Scientist: The target is a bacterial nucleotidyltransferase domain-containing protein, with this sequence: MASQFGLDASVIHRIRETLAGFPEIRRAVLYGSRAKGDFRPGSDIDLTLDTEGDTSLGFLYRVMEAIEELDLIYSFDISLFAHIENENLIEHIERVGVAFYHAETFAAEQAEKGRRLIYSEQSYQSEA

The starting binder is this nanobody: EVQLVESGGGLVQAGGSLRLSCVASGINLGDTLMAWYRQPPGNERDWVATIFSTSTHYADSVKGRFTVSRDNAKNTLYLQMNSLEPEDTATYYCWDLFNRIWGQGTLVTVSS

Where does it sit?

Colleague: All structures and binding outcomes here are model predictions, and none is a measurement. Numbering is sequential along each chain, with no antibody scheme. The nanobody covers a patch of the target that includes Phe81, a helix bearing Ile90 and Glu94, and strands bearing Arg27, Val29, Asp50 and Ala99.

From the binder's CDR1, Asp31 forms a salt bridge with the target's Arg27. CDR2 gathers around the target's Phe81, while framework Trp47 rests on the helix. CDR3 hydrogen-bonds to the target's backbone at the end of that helix and reaches across to the strands.

Scientist: We compare each step with the parent, the best design so far. What does the swap L33M in CDR1 do?

Colleague: It is predicted to bind more tightly, and it becomes the parent. The binder's Leu33 lies against the target's Phe81 and Glu94. Methionine keeps both and also reaches Ile93, so its longer, flexible chain probably fills this largely nonpolar spot better. Elsewhere, the binder's Ser53 gains a hydrogen bond to the target's Asp50, while the binder's Thr50 loses touch with Phe81.

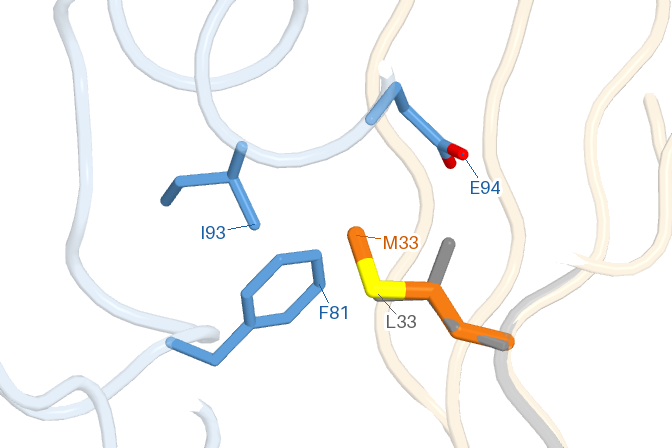
L33M is shown with the old side chain in gray, the new one in orange and the target's Phe81, Ile93 and Glu94 in blue. These views use one predicted model apiece and draw its polar contacts as dashes; the discussion ignores those that don't recur across predictions.

Scientist: What about T50S/S55I, both in CDR2?

Colleague: The modelled interface deteriorates sharply. In the parent, the binder's Thr50 hydrogen-bonds to the target's Glu94 and touches Ile90. Serine keeps the bond but, lacking the methyl group, loses Ile90. The binder's Ile55 meets the target's Phe81 and Ala82 as serine does, and the bond from Ser53 to the target's Asp50 disappears. With the swaps made together, neither can be singled out.

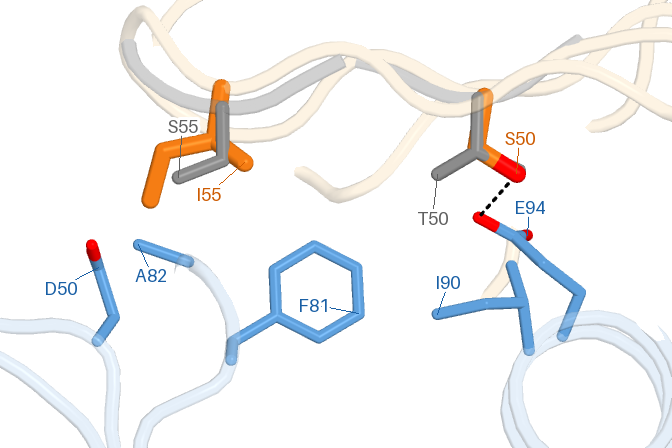
T50S/S55I is shown with the target's Asp50, Phe81, Ala82, Ile90 and Glu94.

Scientist: And S53Y, in the same loop?

Colleague: That is expected to be a much weaker binder. Tyrosine gives up serine's hydrogen bond to the target's Asp50, bonds to Arg26 instead, and lies against Arg26, Asp50 and Glu52. It touches more of the target, but these are all charged residues, and covering them with a ring may cost more than it returns.

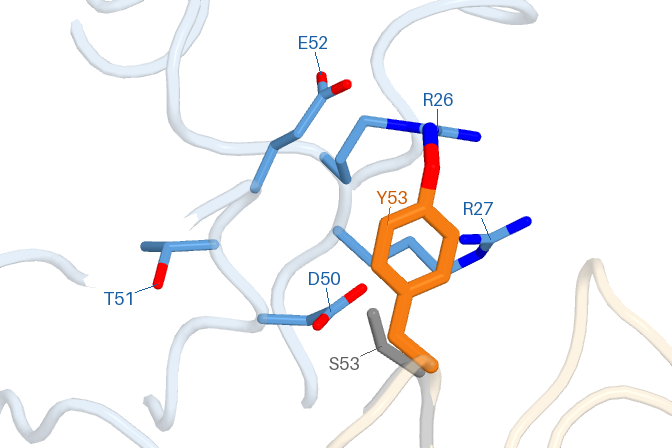
S53Y is shown beside the target's Arg26, Asp50 and Glu52.

Scientist: How does R100E in CDR3 fare?

Colleague: It is predicted to bind more weakly. The binder's Arg100 hydrogen-bonds to the backbone of the target's Arg95, Val96 and Gly97, whereas glutamate only grazes Val98. Backbone carbonyls at the end of a helix welcome hydrogen-bond donors and positive charge, and glutamate offers neither.

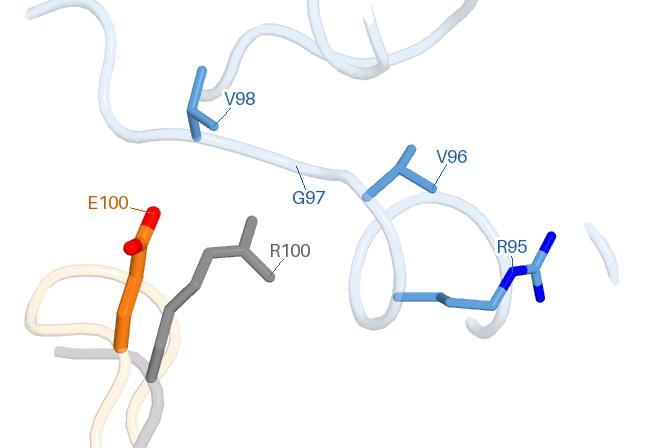
R100E is shown with the target's Arg95, Val96, Gly97 and Val98.

Scientist: What happens with S55Y?

Colleague: The modelled interface deteriorates badly. The binder's Ser55 sits against the target's Phe81 and Ala82, but with tyrosine there the complex has no reliable placement. The ring may be too large for the spot, though there are no trustworthy new contacts to check that against.

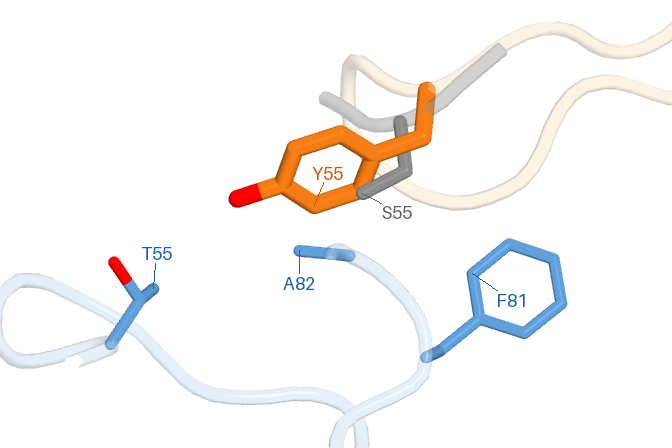
S55Y is shown near the target's Phe81 and Ala82.

Scientist: Suppose we make S53L?

Colleague: Predicted binding is far weaker. Leucine rests on the target's Arg26, Asp50 and Glu52 and cannot replace serine's hydrogen bond to Asp50. As with tyrosine, a bulky group seems to suit this charged patch poorly. Elsewhere, the binder's Asp31 comes near the target's like-charged Glu104, and the binder's Thr50 regains the target's Phe81.

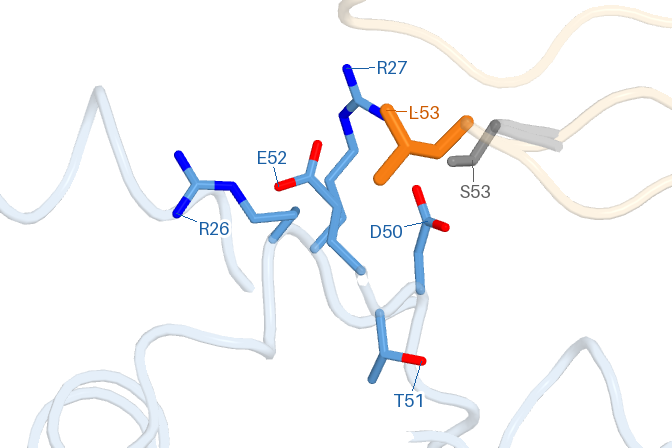
S53L is shown against the target's Arg26, Asp50 and Glu52.

Scientist: What of F98Y/R100S in CDR3?

Colleague: This variant is expected to be a far weaker binder. In the parent, the binder's Phe98 lies on the target's Arg27, Val29 and Ala99, and Arg100 holds the backbone at the helix end. The variant cannot be placed with confidence. Losing arginine probably contributes, given R100E, but the effect of tyrosine's hydroxyl cannot be separated out.

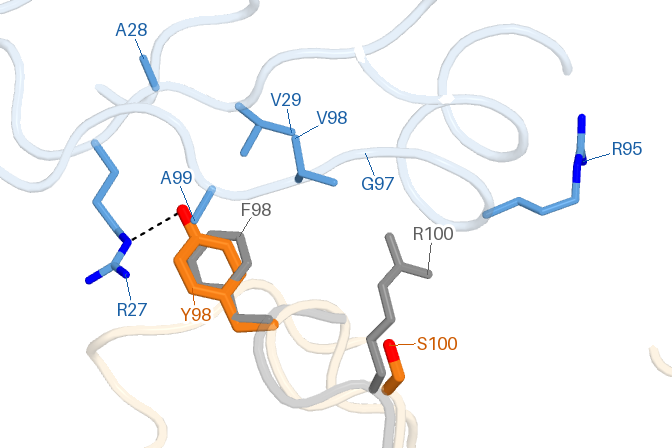
F98Y/R100S is shown with the target's Arg27, Val29, Arg95, Gly97 and Ala99.

Scientist: How about S53F?

Colleague: The modelled interface deteriorates severely, and the binder's position becomes uncertain. Phenylalanine has no hydroxyl to stand in for serine's bond to the target's Asp50. Taken with tyrosine and leucine, it suggests that this position needs a small polar side chain.

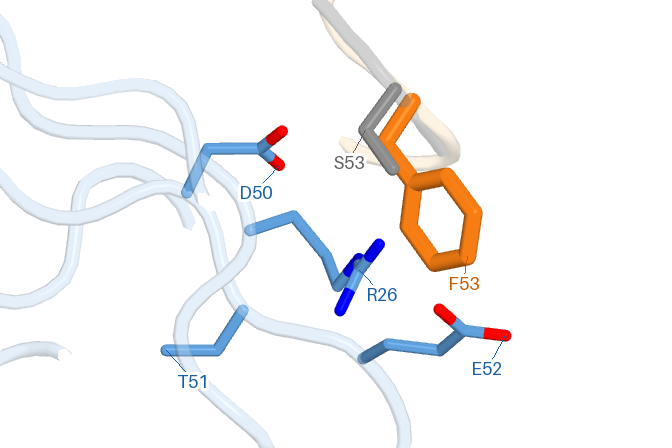
S53F is shown near the target's Arg26, Asp50 and Glu52.

Scientist: And W95Y, at the base of CDR3?

Colleague: It is predicted to bind much more weakly. The binder's Trp95 hydrogen-bonds to the backbone of the target's Glu94, while tyrosine hardly reaches that residue. Both are aromatic and both can donate a hydrogen bond, so the difference probably lies in where tryptophan holds its ring NH.

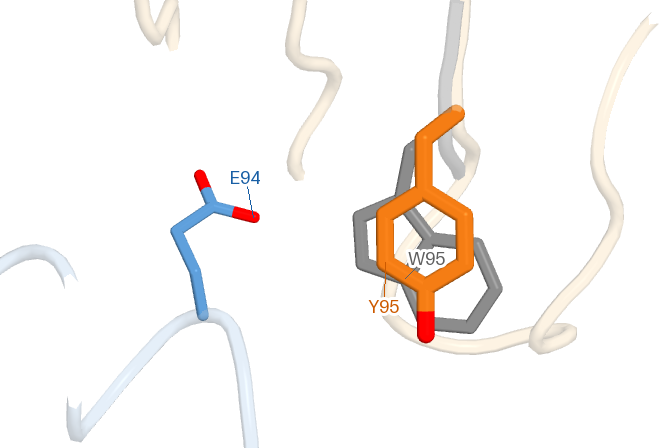
W95Y is shown next to the target's Glu94.

Scientist: What does G30E in CDR1 do?

Colleague: The modelled interface improves, so Glu30 joins Met33 in the parent. Neither glycine nor glutamate at this binder position makes a lasting contact with the target. The only gain is elsewhere, where the binder's Asp60 settles against the target's Glu87, and that pairing of like charges does not explain the result. Replacing glycine might steady the loop, but that is conjecture.

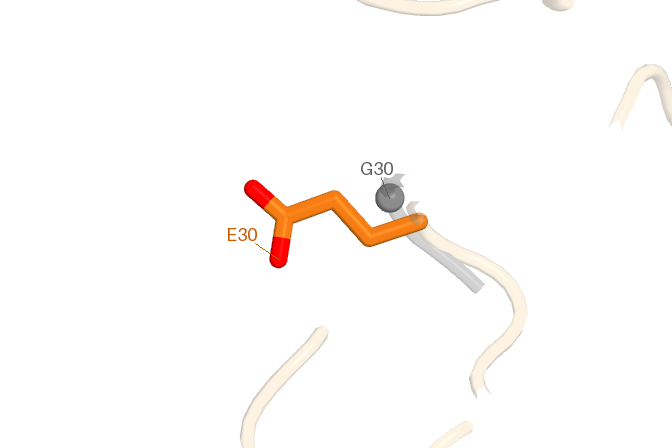
G30E is shown with no target residue close enough to be drawn.

Scientist: What about M33R?

Colleague: Binding is predicted to be far weaker, and no dependable pose emerges. The binder's Met33 nestles among the target's Phe81, Ile93 and Glu94. Arginine could in principle pair with Glu94, but it would also bring a charge up against the nonpolar residues. Since leucine is accommodated and methionine does better, the spot appears to favor a hydrophobic chain.

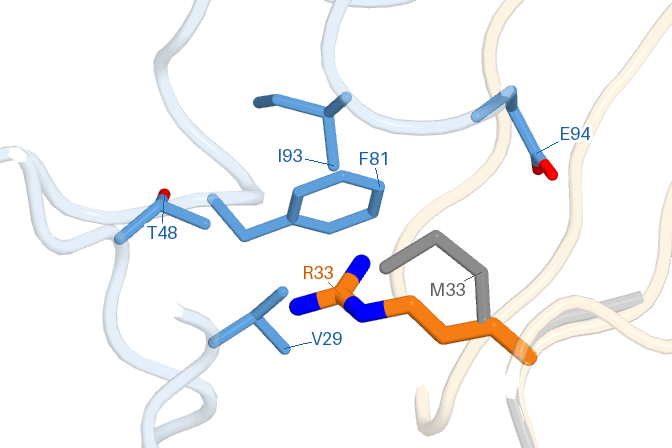
The M33R variant is laid onto the earlier design's pose, near the target's Phe81, Ile93 and Glu94.

Scientist: How does T32S/S55T turn out?

Colleague: It is expected to be a stronger binder, and both swaps pass into the parent. The binder's residue 32 has no steady contact before or after, and Thr55 meets the target's Phe81 and Ala82 just as serine does. Meanwhile, the binder's His57 loses its hydrogen bond to the backbone of the target's Ile84, and the binder's Asp60 stops resting on Glu87. These contacts leave the gain unexplained, and neither swap can claim it alone. Threonine is at least compatible with position 55, perhaps because it remains small and polar.

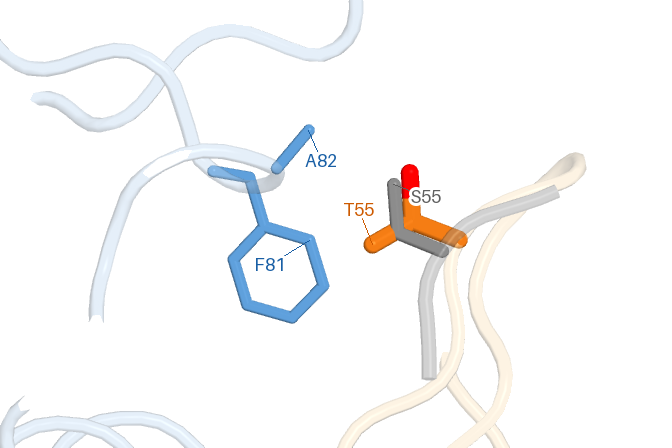
S55T is shown with the target's Phe81 and Ala82.

Scientist: And D31Q/R100P?

Colleague: The modelled interface deteriorates greatly. At binder position 31, glutamine keeps the backbone hydrogen bond to the target's Arg27 but, being neutral, loses the salt bridge. Proline at 100 gives up all of arginine's bonds to the helix end, and the binder's His57 slips off the target's Ile84. Polar anchors go in both CDR1 and CDR3, so the loss cannot be assigned to either swap.

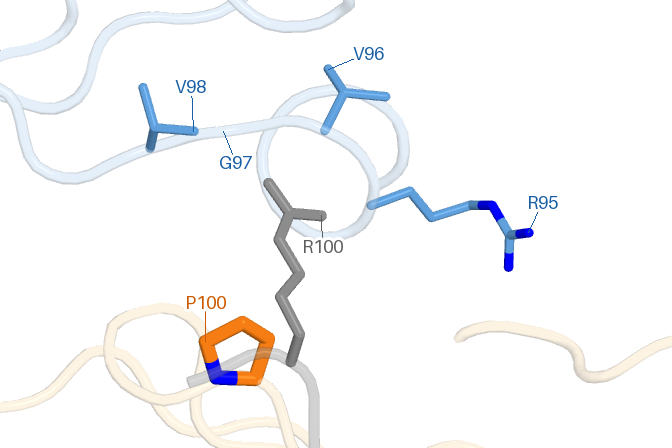
R100P is shown with the target's Arg95, Val96, Gly97 and Val98.

Scientist: What happens with S32E?

Colleague: Predicted binding is essentially unchanged, and the parent keeps serine. The binder's Ser32 makes no consistent contact, and glutamate just brushes the target's Arg27 without forming a salt bridge. This position seems too peripheral for the added charge to matter much.

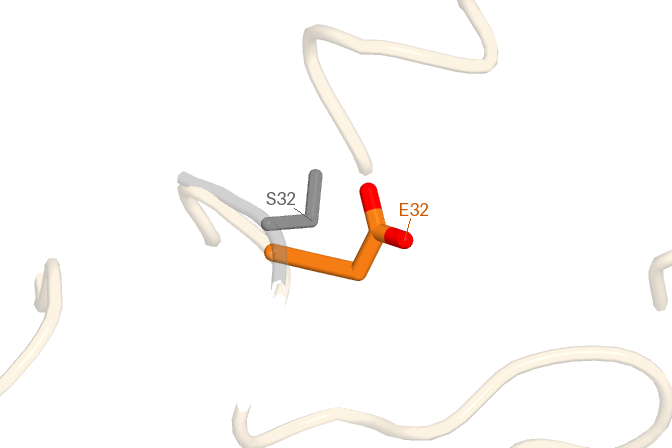
S32E is shown with no target residue near enough to be drawn.

Scientist: What about L97Y in CDR3?

Colleague: That is expected to be a much weaker binder. The binder's Leu97 fits against the target's Glu94 and Gly97, and with tyrosine the model finds no convincing arrangement. Packing against glycine means lying close to the backbone, which may leave too little room for a long, rigid ring.

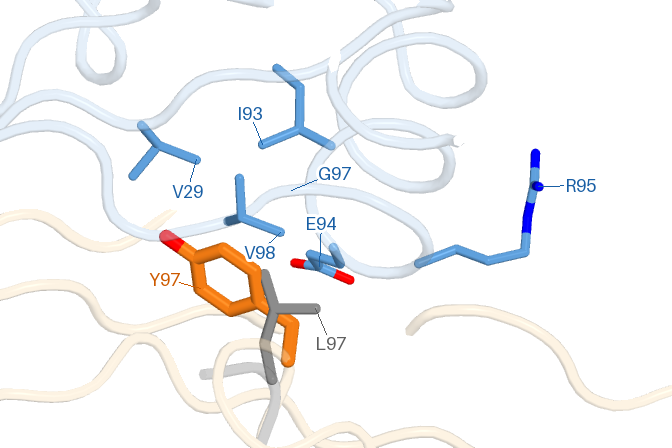
L97Y is shown near the target's Ile93, Glu94 and Gly97.

Scientist: How does R100N fare?

Colleague: It is predicted to bind more weakly. Asparagine has no stable contact with the target, so arginine's bonds to the backbone of the target's Arg95, Val96 and Gly97 are gone. Asparagine can donate hydrogen bonds, but it is short and neutral. Together with glutamate, this suggests that arginine's reach and positive tip are what count.

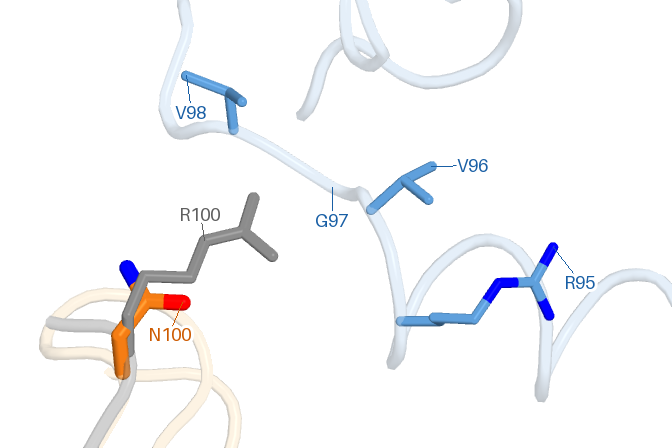
R100N is shown beside the target's Arg95, Val96, Gly97 and Val98.

Scientist: And F52Y/S53L?

Colleague: The modelled interface deteriorates steeply. The binder's Tyr52 keeps phenylalanine's contacts with the target's Arg27, Val29, Asp50 and Phe81. In this parent, Ser53 hydrogen-bonds to the target's Arg26 as well as Asp50, and leucine merely leans on them. S53L alone is very damaging in an earlier parent, so it could account for the drop, leaving the effect of F52Y unknown.

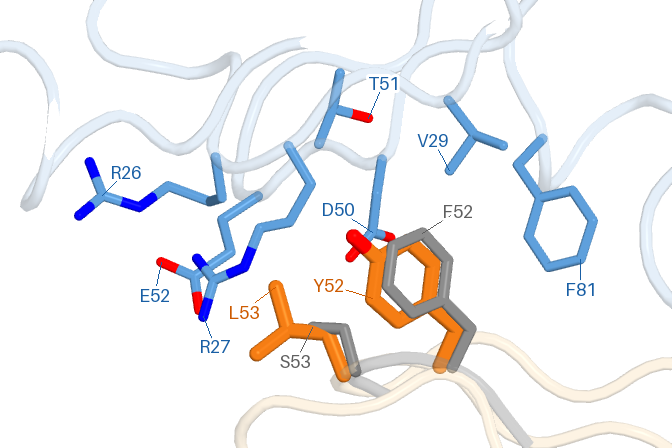
F52Y/S53L is shown with the target's Arg26, Arg27, Val29, Asp50 and Phe81.

Scientist: What does F98L do?

Colleague: Predicted binding weakens greatly. The binder's Phe98 covers the target's Val29 and Ala99, whereas leucine loses Val29 and only skims Ala99. It is still hydrophobic, but apparently too short to span the patch. Elsewhere, the binder's His57 leaves the target's Ile84, and the binder's Asp60 comes to rest on Glu87.

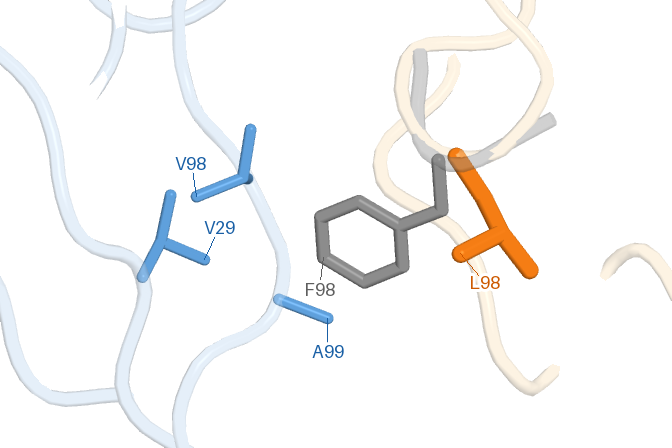
F98L is shown with the target's Val29, Val98 and Ala99.

Scientist: And F98I?

Colleague: It too is expected to be a far weaker binder. Isoleucine likewise misses the target's Val29 and scarcely meets Ala99. The binder also loses the bond from Ser53 to the target's Asp50, the bond from Arg100 to the Val96 backbone, and the contact of His57 with Ile84. Phenylalanine's broad ring may therefore help seat the whole binder.

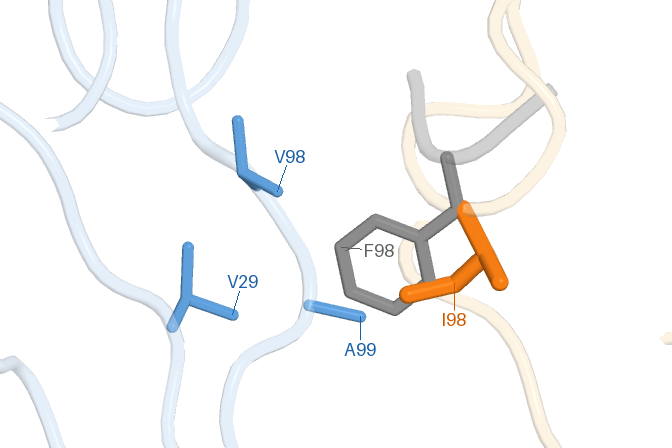
F98I is shown beside the target's Val29, Val98 and Ala99.

Scientist: Which design comes out best overall?

Colleague: The one carrying G30E/T32S/L33M/S55T. It is predicted to bind much more tightly than the starting nanobody, and its interface is modelled with confidence. Its sequence is: EVQLVESGGGLVQAGGSLRLSCVASGINLEDSMMAWYRQPPGNERDWVATIFSTTTHYADSVKGRFTVSRDNAKNTLYLQMNSLEPEDTATYYCWDLFNRIWGQGTLVTVSS

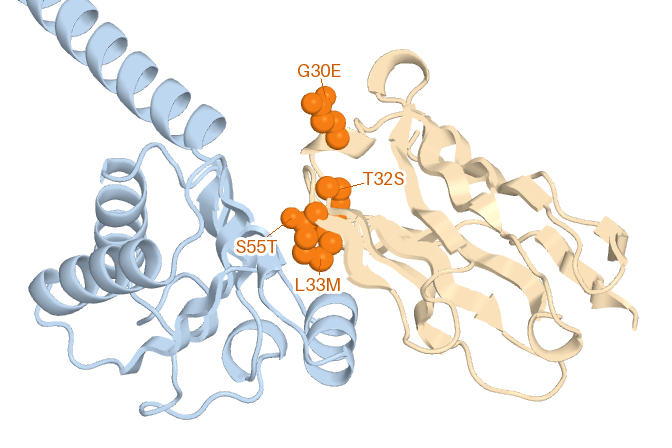
The final complex is shown with the target in pale blue, the binder in pale orange and the side chains that differ from the start as orange spheres.

Scientist: So what does this target want from a binder?

Colleague: The predictions favor a close hydrophobic fit held in place by well-aimed polar bonds. On the binder, that means methionine at 33 against the target's Phe81 and Ile93, leucine at 97 against Gly97, and phenylalanine at 98 across Val29 and Ala99. For the polar bonds, they favor a small serine at 53 facing the target's Arg26 and Asp50, with Trp95 and Arg100 donating to the backbone at the helix end.

The binder's Asp31, Thr50 and Phe52 also carry the interface, though they change only in paired swaps, and Trp47 and His57 contribute but are never varied. Small polar residues suit binder position 55. Glutamate is favored at 30 for reasons the contacts do not reveal, and 32 looks tolerant.

The things to avoid in the binder are bulky side chains at 53, tyrosine at 55, 95 or 97, arginine at 33, leucine or isoleucine at 98, and giving up the arginine at 100.